Reading a minibinder against a phage head-tail adaptor, one swap at a time

The feature that stands out on this target is an arginine on a strand, a fixed positive charge with a serine, an aspartate and two histidines close by. The target is the phage head-tail adaptor from a Gammaproteobacteria bacterium, possibly one domain of a longer protein. Every structure and every binding effect described here was computed, not measured in an experiment.

Target sequence: MSFDALLIHICNIGALTQGVGDAYGLPAETFPASYTDQECRIMANAGKEVKVGAEVYISDWTLFLPDDITVDEQDRISNIRLRSDSTVIDAGTYEVIKVIPRSDGVDEHHKELALRKVD

The arginine is Arg102, and its neighbours are Ser103, Asp104, His109 and His110. Elsewhere the site is greasier: Phe3, Ala5 and Leu6 on helices, Met43 and Phe64 on strands beside Arg41, and Met1 and Ile8 in loops. The binder is a 92-residue minibinder.

Starting binder sequence: GDDDIIFVVKPDSNKPAYTEEDLDKVADDVDYDEFDEDDIKLAEKILKDLENYQLLALFPKEVKDKDGEIRSLLILALQDKNGNNYVFGFPI

Modelled complex:
Amino acid sequence: MSFDALLIHICNIGALTQGVGDAYGLPAETFPASYTDQECRIMANAGKEVKVGAEVYISDWTLFLPDDITVDEQDRISNIRLRSDSTVIDAGTYEVIKVIPRSDGVDEHHKELALRKVD
Amino acid sequence: GDDDIIFVVKPDSNKPAYTEEDLDKVADDVDYDEFDEDDIKLAEKILKDLENYQLLALFPKEVKDKDGEIRSLLILALQDKNGNNYVFGFPI
């Protein structure tokens, strides 16, 4: 059994990109797709607290990704579906609160993302 | 797929949640040199049907294999619809 076999979901990943400020002076934030239908695995966090600096967040999901996926805090995860038939698991959009690389003792093995729903 | 180390632990079903810390202790107590053929068949059945199980934990852990060598395993915990918990280890 391989790690890939555990990745029974797919999602879209949008990379945070700051554009030119609008007429009101605020930079526009966009999330162009960096990956579409990316294999992943979600796990319910049961109210897990995630500390980021002095702030504490309640994370809705942990999302597991292969190590070669580029993703950063404040990126977006969306459209979580079953890998097998695209059945919708969660159509919502989530913010990446934290990216945790997990090591197999030698190299990075995979990434774990703490996700929080975006209103 | 490597078949070097596979185990199934059926933790107490009365424990409603497992953390990585809980499972790290479970994995330390497993006899990696002994496993039941029926447990392996159960693991294979569950792993072919993953859509019907909630993931409770997934993390890498170093253990000593049957020859005394340090091996990296993925430790996996799943829960079925009835609340039964299953813990597996398989090689990275």
């Amino acid at each position: 059994m391989s790690f890939d076999a555990l990745l029974i979901h797919i999602c879209n990943i949008g990379a945070l990109t700051q554009g030119v400020g609008d007429a009101y002076g605020l930079p526009a934030e966009t999330f162009p797709a960096s990956y579409t239908d990316q294999e992943c695995r979600i796990m319910a966090n049961a109210g897990k607290e995630v500390k980021v600096g002095a702030e504490v967040y309640i994370s809705d999901w942990t999302l597991f990704l292969p190590d070669d996926i580029t993703v950063d805090e404040q990126d977006r995860i969306s459209n979580i579906r079953l890998r097998s038939d695209s059945t919708v698991i969660d159509a919502g959009t989530y913010e990446v609160i934290k990216v945790i690389p997990r090591s197999d003792g030698v190299d990075e093995h995979h990434k774990e993302l703490a996700l929080r729903k975006v209103d | 797929g490597d078949d070097d180390i596979i185990f199934v632990v059926k933790p107490d079903s009365n424990k409603p949640a497992y953390t990585e810390e809980d499972l790290d202790k479970v994995a330390d107590d497993v006899d990696y040199d002994e496993f039941d053929e029926d447990d392996i068949k159960l693991a294979e059945k569950i792993l072919k049907d993953l859509e019907n199980y909630q993931l409770l934990a997934l993390f890498p852990k170093e253990v000593k294999d049957k020859d005394g060598e340090i091996r990296s395993l993925l430790i996996l915990a799943l829960q079925d619809k009835n609340g039964n918990n299953y813990v597996f280890g398989f090689p990275i």

In the starting model, the binder's Glu20 formed a salt bridge with Arg102, its Leu50, Leu55 and Leu58 covered the greasy part, and Pro60, Ser72 and Ile92 met the polar end.

The first round paired E20R, on helix 1, with Q54D, on strand 2. Glu20 held the salt bridge to Arg102, while Gln54 only grazed Arg41. The pair was predicted to diminish binding, and the running best stayed as it was. Arg20 had no steady partner and Asp54 still only grazed Arg41, though the binder's Asp4 gained a hydrogen bond to the backbone of Met1. Losing the salt bridge is the likeliest cost, since an arginine would repel Arg102.

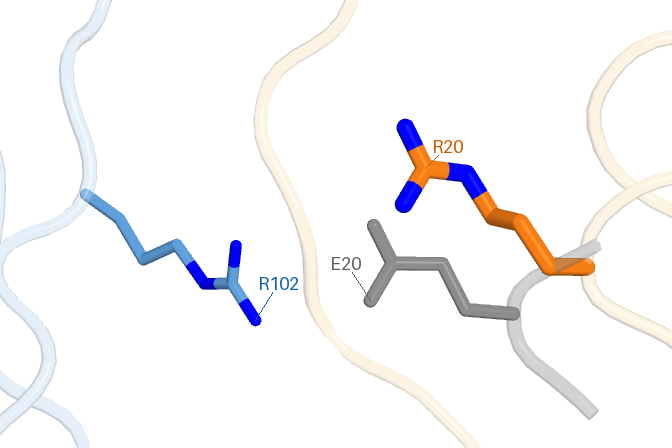
E20R beside the target's Arg102, with the old side chain in gray, the new one in orange and the target in blue. Dashes in these pictures mark polar contacts in a single prediction; the description keeps to bonds found in a majority of the models.

Round two combined L50K, in a loop, with S72T, on strand 3. Leu50 packed against Leu6 and Ile8, and Ser72 hydrogen-bonded to the backbone of Asp104. Binding was again predicted to diminish, so neither swap was kept. Thr72 preserved its hydrogen bond, but Lys50 kept only Ile8, and neighbouring Glu51 lost its contacts with Leu82 and Ser84. A charged lysine probably suits this greasy patch poorly.

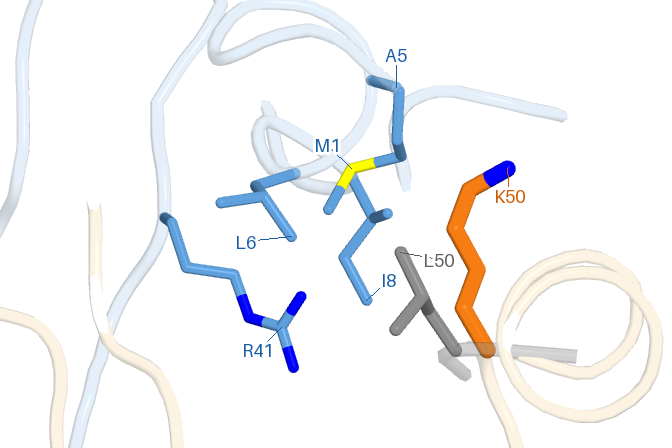
L50K near the target's Met1, Ala5, Leu6, Ile8 and Arg41.

Round three made two swaps between greasy residues: L47I on helix 2, where Leu47 packed on Met1, and L55F on strand 2, where Leu55 lay against Arg41, Met43 and Phe64. The prediction was diminished binding, and the running best was unchanged. Ile47 still packed on Met1, and Phe55 kept all its old contacts and added Leu6. The contacts therefore don't explain the loss.

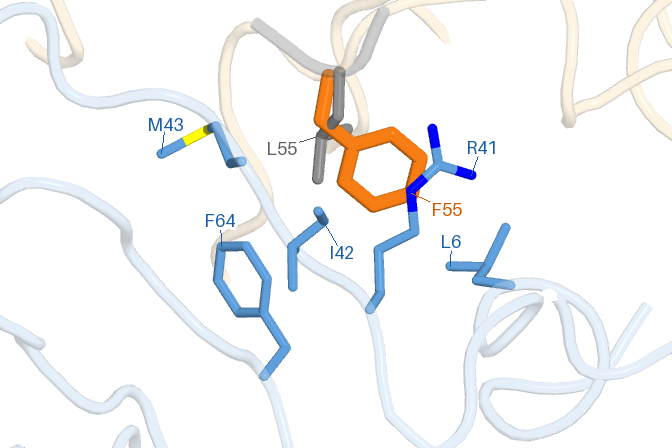
L55F near the target's Leu6, Arg41, Ile42, Met43 and Phe64.

Round four changed Leu55 again, this time as L55T, together with F90Y on strand 4, where Phe90 packed on Met1. This pair was predicted to diminish binding greatly and was dropped. The model gave no reliable placement of the binder, so there were no new contacts to read. Both swaps put a hydroxyl group among greasy neighbours, which may have hurt, but the two can't be separated.

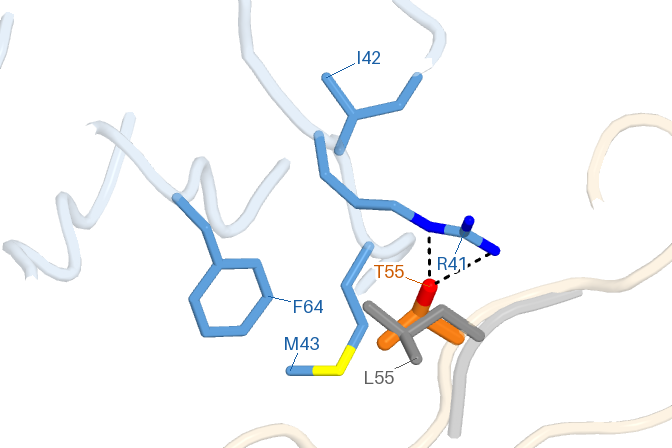
L55T near the target's Arg41, Ile42, Met43 and Phe64.

Round five took both ends of the chain: G1Y, where Gly1 touched nothing steadily, and I92K, where Ile92 packed on Asp104 and His109. Binding was predicted to diminish, and the running best stood. Tyr1 still found no partner. Lys92 kept both contacts and even added a salt bridge to Asp104, so the contacts give no reason for the drop.

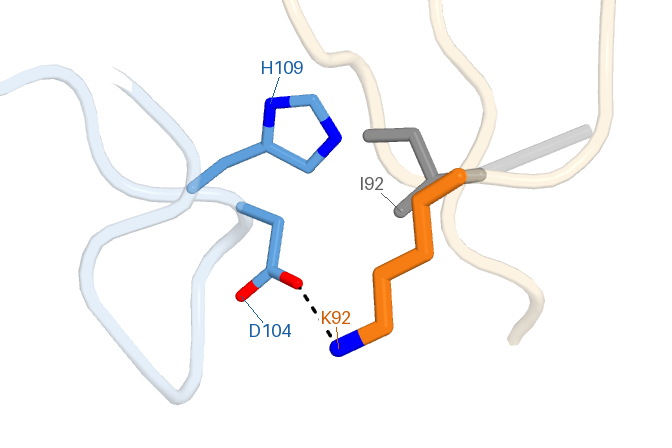
I92K near the target's Asp104 and His109.

In round six Ile92 became tyrosine, I92Y, alongside A57F on strand 2, where Ala57 lightly touched Met43. Once more the pair was predicted to diminish binding and was not carried forward. Tyr92 exchanged its packing on Asp104 for a hydrogen bond and stayed on His109, while Phe57 touched nothing steadily. The binder's Glu62 now sat close to Asp104, and the repulsion between two negative charges may be part of the cost.

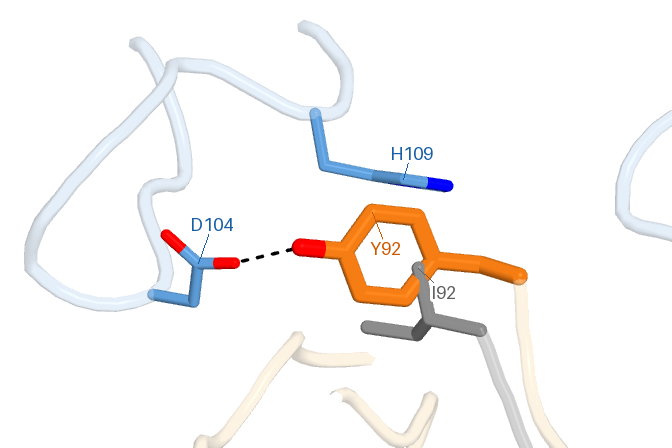
I92Y near the target's Asp104 and His109.

Round seven tested one swap, E51M, in the loop after helix 2. Glu51 packed on Leu82 and hydrogen-bonded to Ser84. The swap was predicted to diminish binding, leaving the running best in place. Met51 only brushed Ile8, Leu82 and Ser84, and Leu50 lost Ile8 as well. Methionine's side chain is a poor substitute for glutamate's as a hydrogen-bonding partner for Ser84, which is a plausible reason.

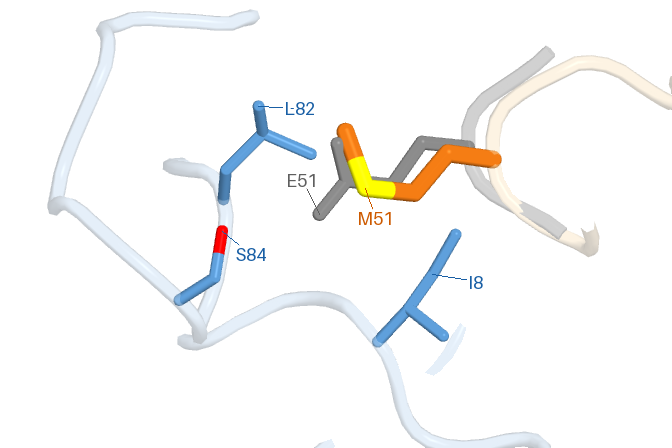
E51M near the target's Ile8, Leu82 and Ser84.

Round eight was G1N alone, at the chain's first residue, which had no steady contact. Predicted binding was about unchanged, and the swap was not adopted. Asn1 touched nothing either, which fits a position away from the interface.

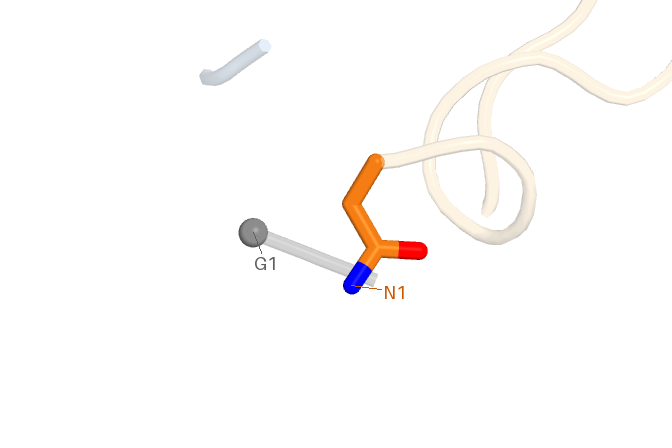
G1N, with the old binder laid onto the new pose and no target residue close enough to be drawn.

Round nine was E62R, near the end of strand 2, where Glu62 lightly touched Asp104 and Gly105. The swap was predicted to boost binding, and it became part of the running best. Arg62 packed on Asp104 and Val106, Ser72 now hydrogen-bonded to Asp104's side chain, and Phe90 reached Ser2. Replacing a negative charge beside Asp104 with a positive one is the likely benefit.

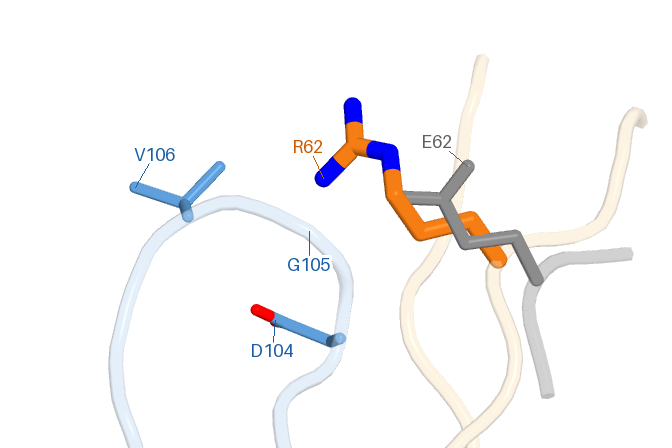
E62R near the target's Asp104, Gly105 and Val106.

Round ten, built on Arg62, joined L50T to A57L. Leu50 packed on Leu6 and Ile8, and Ala57 barely met Met43. The pair was predicted to diminish binding greatly and was set aside. Thr50 held Ile8 but lost Leu6, Leu57 had no steady contact, and the contacts of Glu51 and of Tyr53 with the target disappeared, despite new packing on the histidines by Leu58 and Pro60. The smaller, more polar threonine probably covers the greasy patch less well.

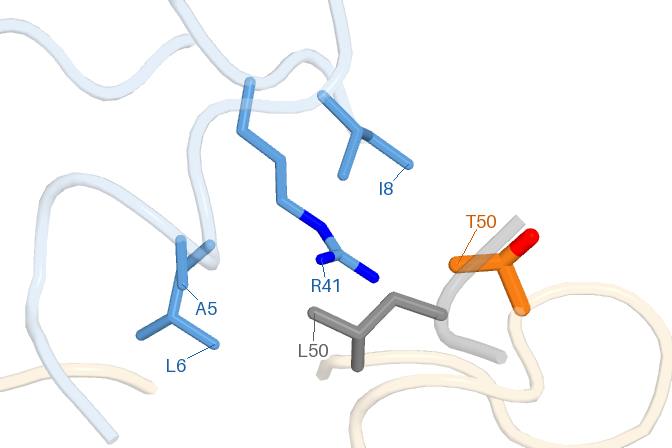
L50T near the target's Ala5, Leu6, Ile8 and Arg41.

Round eleven made three swaps: D2W, at a loop residue without contacts; L50W, at the residue on Leu6 and Ile8; and F59R, on strand 2, where Phe59 lightly touched Arg102 and His110. Together they were predicted to diminish binding greatly, and none was kept. The binder shifted on the target. Trp50 spread over Ile8, His9, Ile42 and Ile89, Arg59 sat near the like charge of Arg102, and Glu20's salt bridge was lost. Tryptophan's bulk may have forced the shift, but the trio can't be untangled.

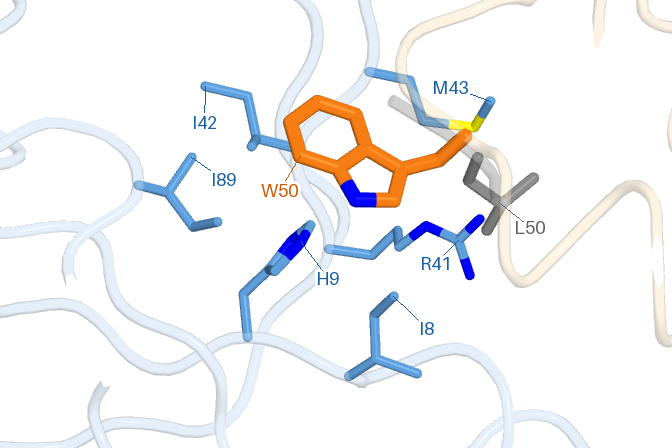
L50W, with the old binder laid onto the new pose, near the target's Ile8, His9, Arg41, Ile42, Met43 and Ile89.

Round twelve returned to helix 1 with E20A alone, at the glutamate bridged to Arg102. It was predicted to diminish binding, and the running best held. Ala20 touched nothing steadily, and Phe90 let go of Ser2. With no charge to offer Arg102, alanine loses the salt bridge, the likeliest reason.

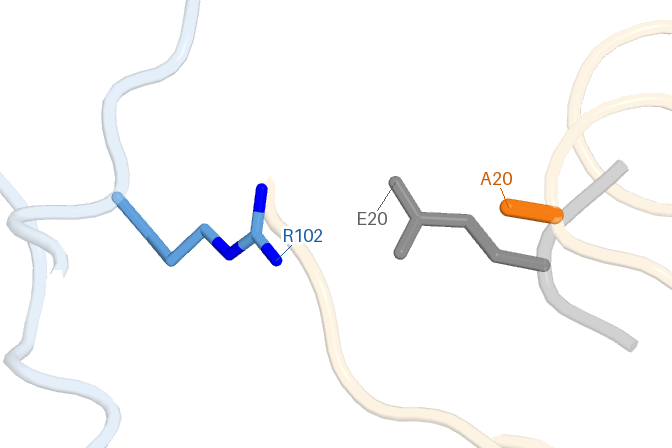
E20A beside the target's Arg102.

Round thirteen paired K61L, on strand 2 at a residue without steady contacts, with F90M, on strand 4, where Phe90 packed on Met1, Ser2 and Leu6. The pair was predicted to boost binding, and both swaps joined the running best. Met90 kept only Met1, and Leu61 just grazed Asp104. Phe59 gained Arg102, and Leu58 and Pro60 gained the histidines, yet Glu20 lost its salt bridge and Glu51 its hydrogen bond. With gains and losses mixed, the contacts don't settle which swap helped.

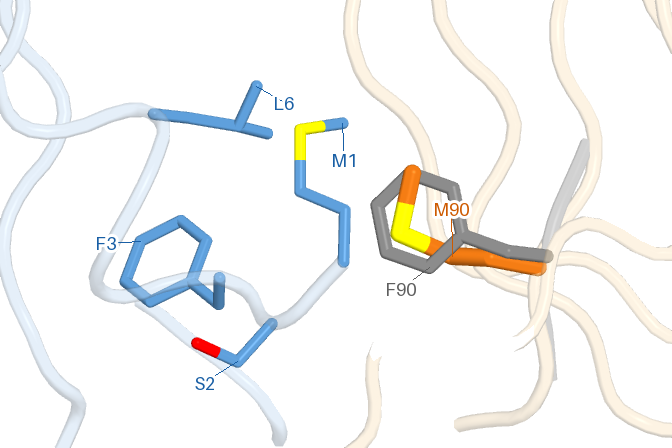
F90M near the target's Met1, Ser2, Phe3 and Leu6.

Round fourteen was L50E alone, again at the leucine on Leu6 and Ile8. It was predicted to diminish binding and was not adopted. Glu50 kept Ile8 but lost Leu6, and Tyr53's backbone hydrogen bond to Arg41 vanished. A negative charge is probably out of place in this greasy patch.

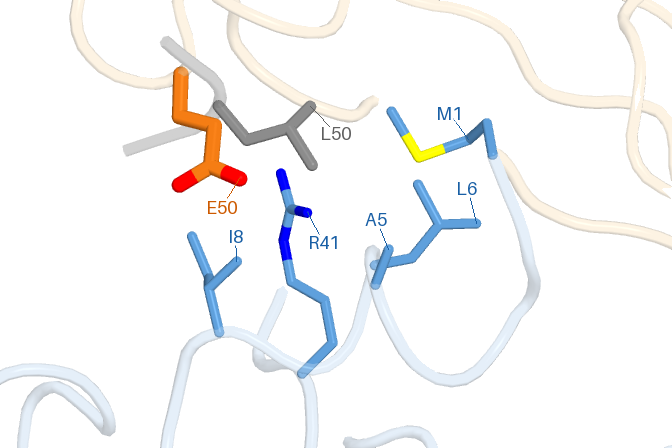
L50E near the target's Met1, Ala5, Leu6, Ile8 and Arg41.

Round fifteen combined D4N, in a loop, where Asp4 brushed Met1; L47D, on helix 2, where Leu47 packed on Met1; and L58M, on strand 2, where Leu58 packed on Phe3, Phe64 and His110. The trio was predicted to boost binding, and all three entered the running best. Asp47 kept its packing and added a hydrogen bond to Met1's backbone, Met58 kept both phenylalanines but lost His110, and Leu50 moved onto Met1 and Ala5. The new hydrogen bond may help, though no round isolated it.

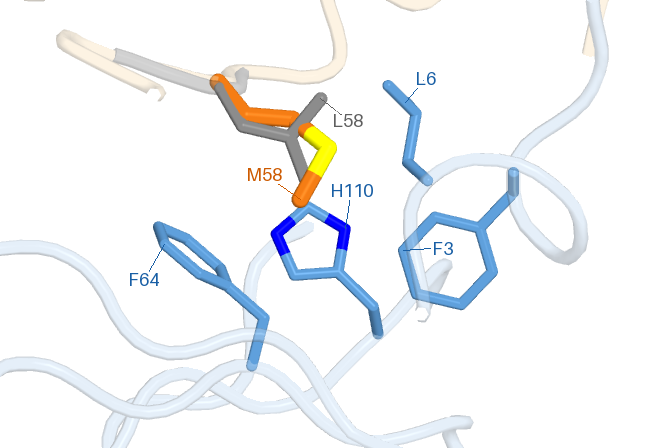
L58M near the target's Phe3, Leu6, Phe64 and His110.

Round sixteen was S72K on strand 3, where Ser72 hydrogen-bonded to Asp104. The swap was predicted to diminish binding, and serine stayed. Lys72 only grazed Asp104, and Leu50 lost Met1. Opposite charge evidently did not make up for the lost hydrogen bond, perhaps because lysine is so much longer.

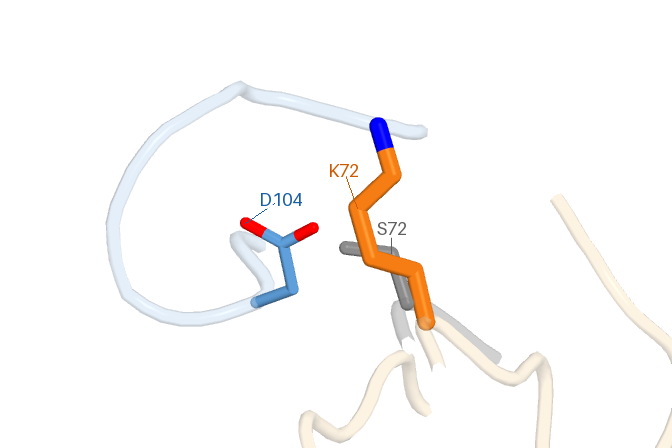
S72K beside the target's Asp104.

Round seventeen was E20D. By now Glu20 had no steady contact, its salt bridge having gone in round thirteen. Predicted binding was about unchanged, and the swap was not taken up. Asp20 had no partner either, so there was little to gain or lose.

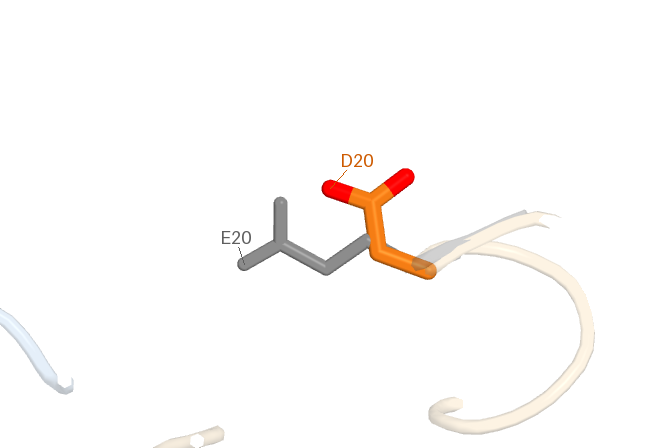
E20D, with no target residue close enough to be drawn.

Round eighteen was F88I on strand 4, where Phe88 packed on Met1. Predicted binding barely moved, and phenylalanine was retained. Ile88 also packed on Met1, so either greasy side chain seems to serve.

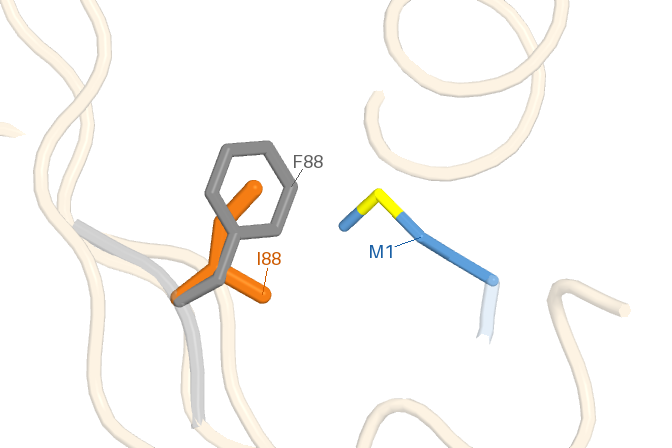
F88I beside the target's Met1.

Round nineteen was P60H on strand 2, where Pro60 packed on Arg102, Ser103, Asp104, His109 and His110. It was predicted to diminish binding greatly, and the running best stood. His60 only grazed Arg102 and Ser103, while Phe59, Arg62 and Ser72 lost their contacts with Arg102 and Asp104. Histidine's larger, polar ring probably fits poorly where compact proline packed.

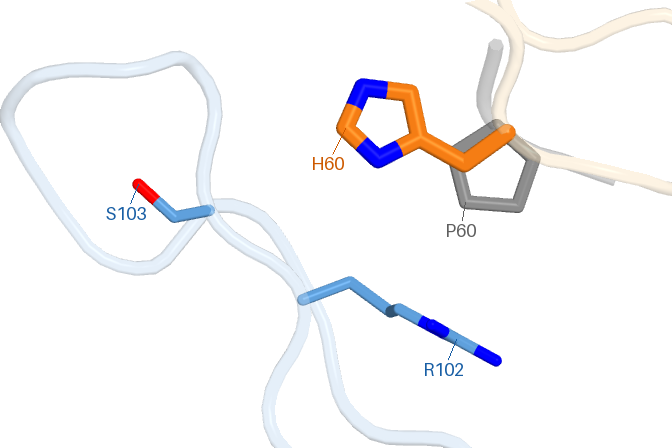
P60H, with the old binder laid onto the new pose, near the target's Arg102 and Ser103.

The overall best was therefore the design from round fifteen, carrying D4N, L47D, L58M, K61L, E62R and F90M. It was predicted to bind far better than the starting design, with a confidently modelled interface.

Final binder sequence: GDDNIIFVVKPDSNKPAYTEEDLDKVADDVDYDEFDEDDIKLAEKIDKDLENYQLLAMFPLRVKDKDGEIRSLLILALQDKNGNNYVFGMPI

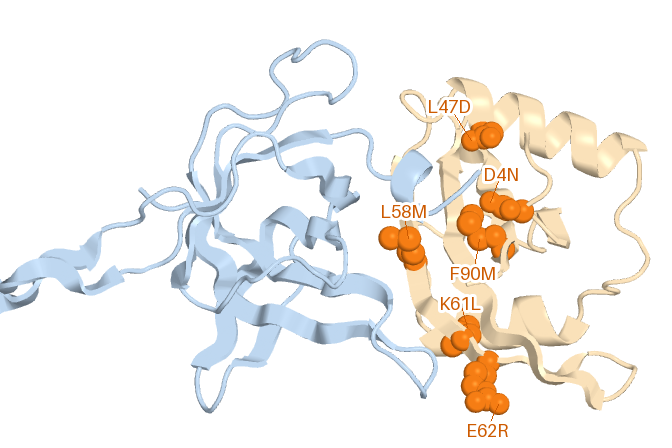
The whole final complex, with the target in pale blue, the binder in pale orange and the side chains that differ from the start as orange spheres.

For this target, the predictions favor a binder that treats the site as two regions. Over the greasy one, position 50 wants leucine: lysine, threonine, tryptophan and glutamate all fared worse, though only glutamate was tried alone. Leucine also looks best at 55, but both alternatives there came with a partner swap. Near Met1, a greasy residue suits 88, while aspartate at 47 and methionine at 58 and 90 arrived in winning combinations and deserve less certainty.

At the polar end, the predictions favor arginine at 62, facing Asp104, with serine at 72 and proline at 60. Isoleucine at 92 outlasted lysine and tyrosine, each tested with another swap. Glutamate at 51 is worth keeping for Ser84. At 20, glutamate mattered while it bridged Arg102 and hardly at all afterwards. What to avoid is a charge on the greasy patch, a negative charge beside Asp104, and bulk where a small residue already fits. A new contact is no guarantee either: Lys92 gained a salt bridge, and its round still lost.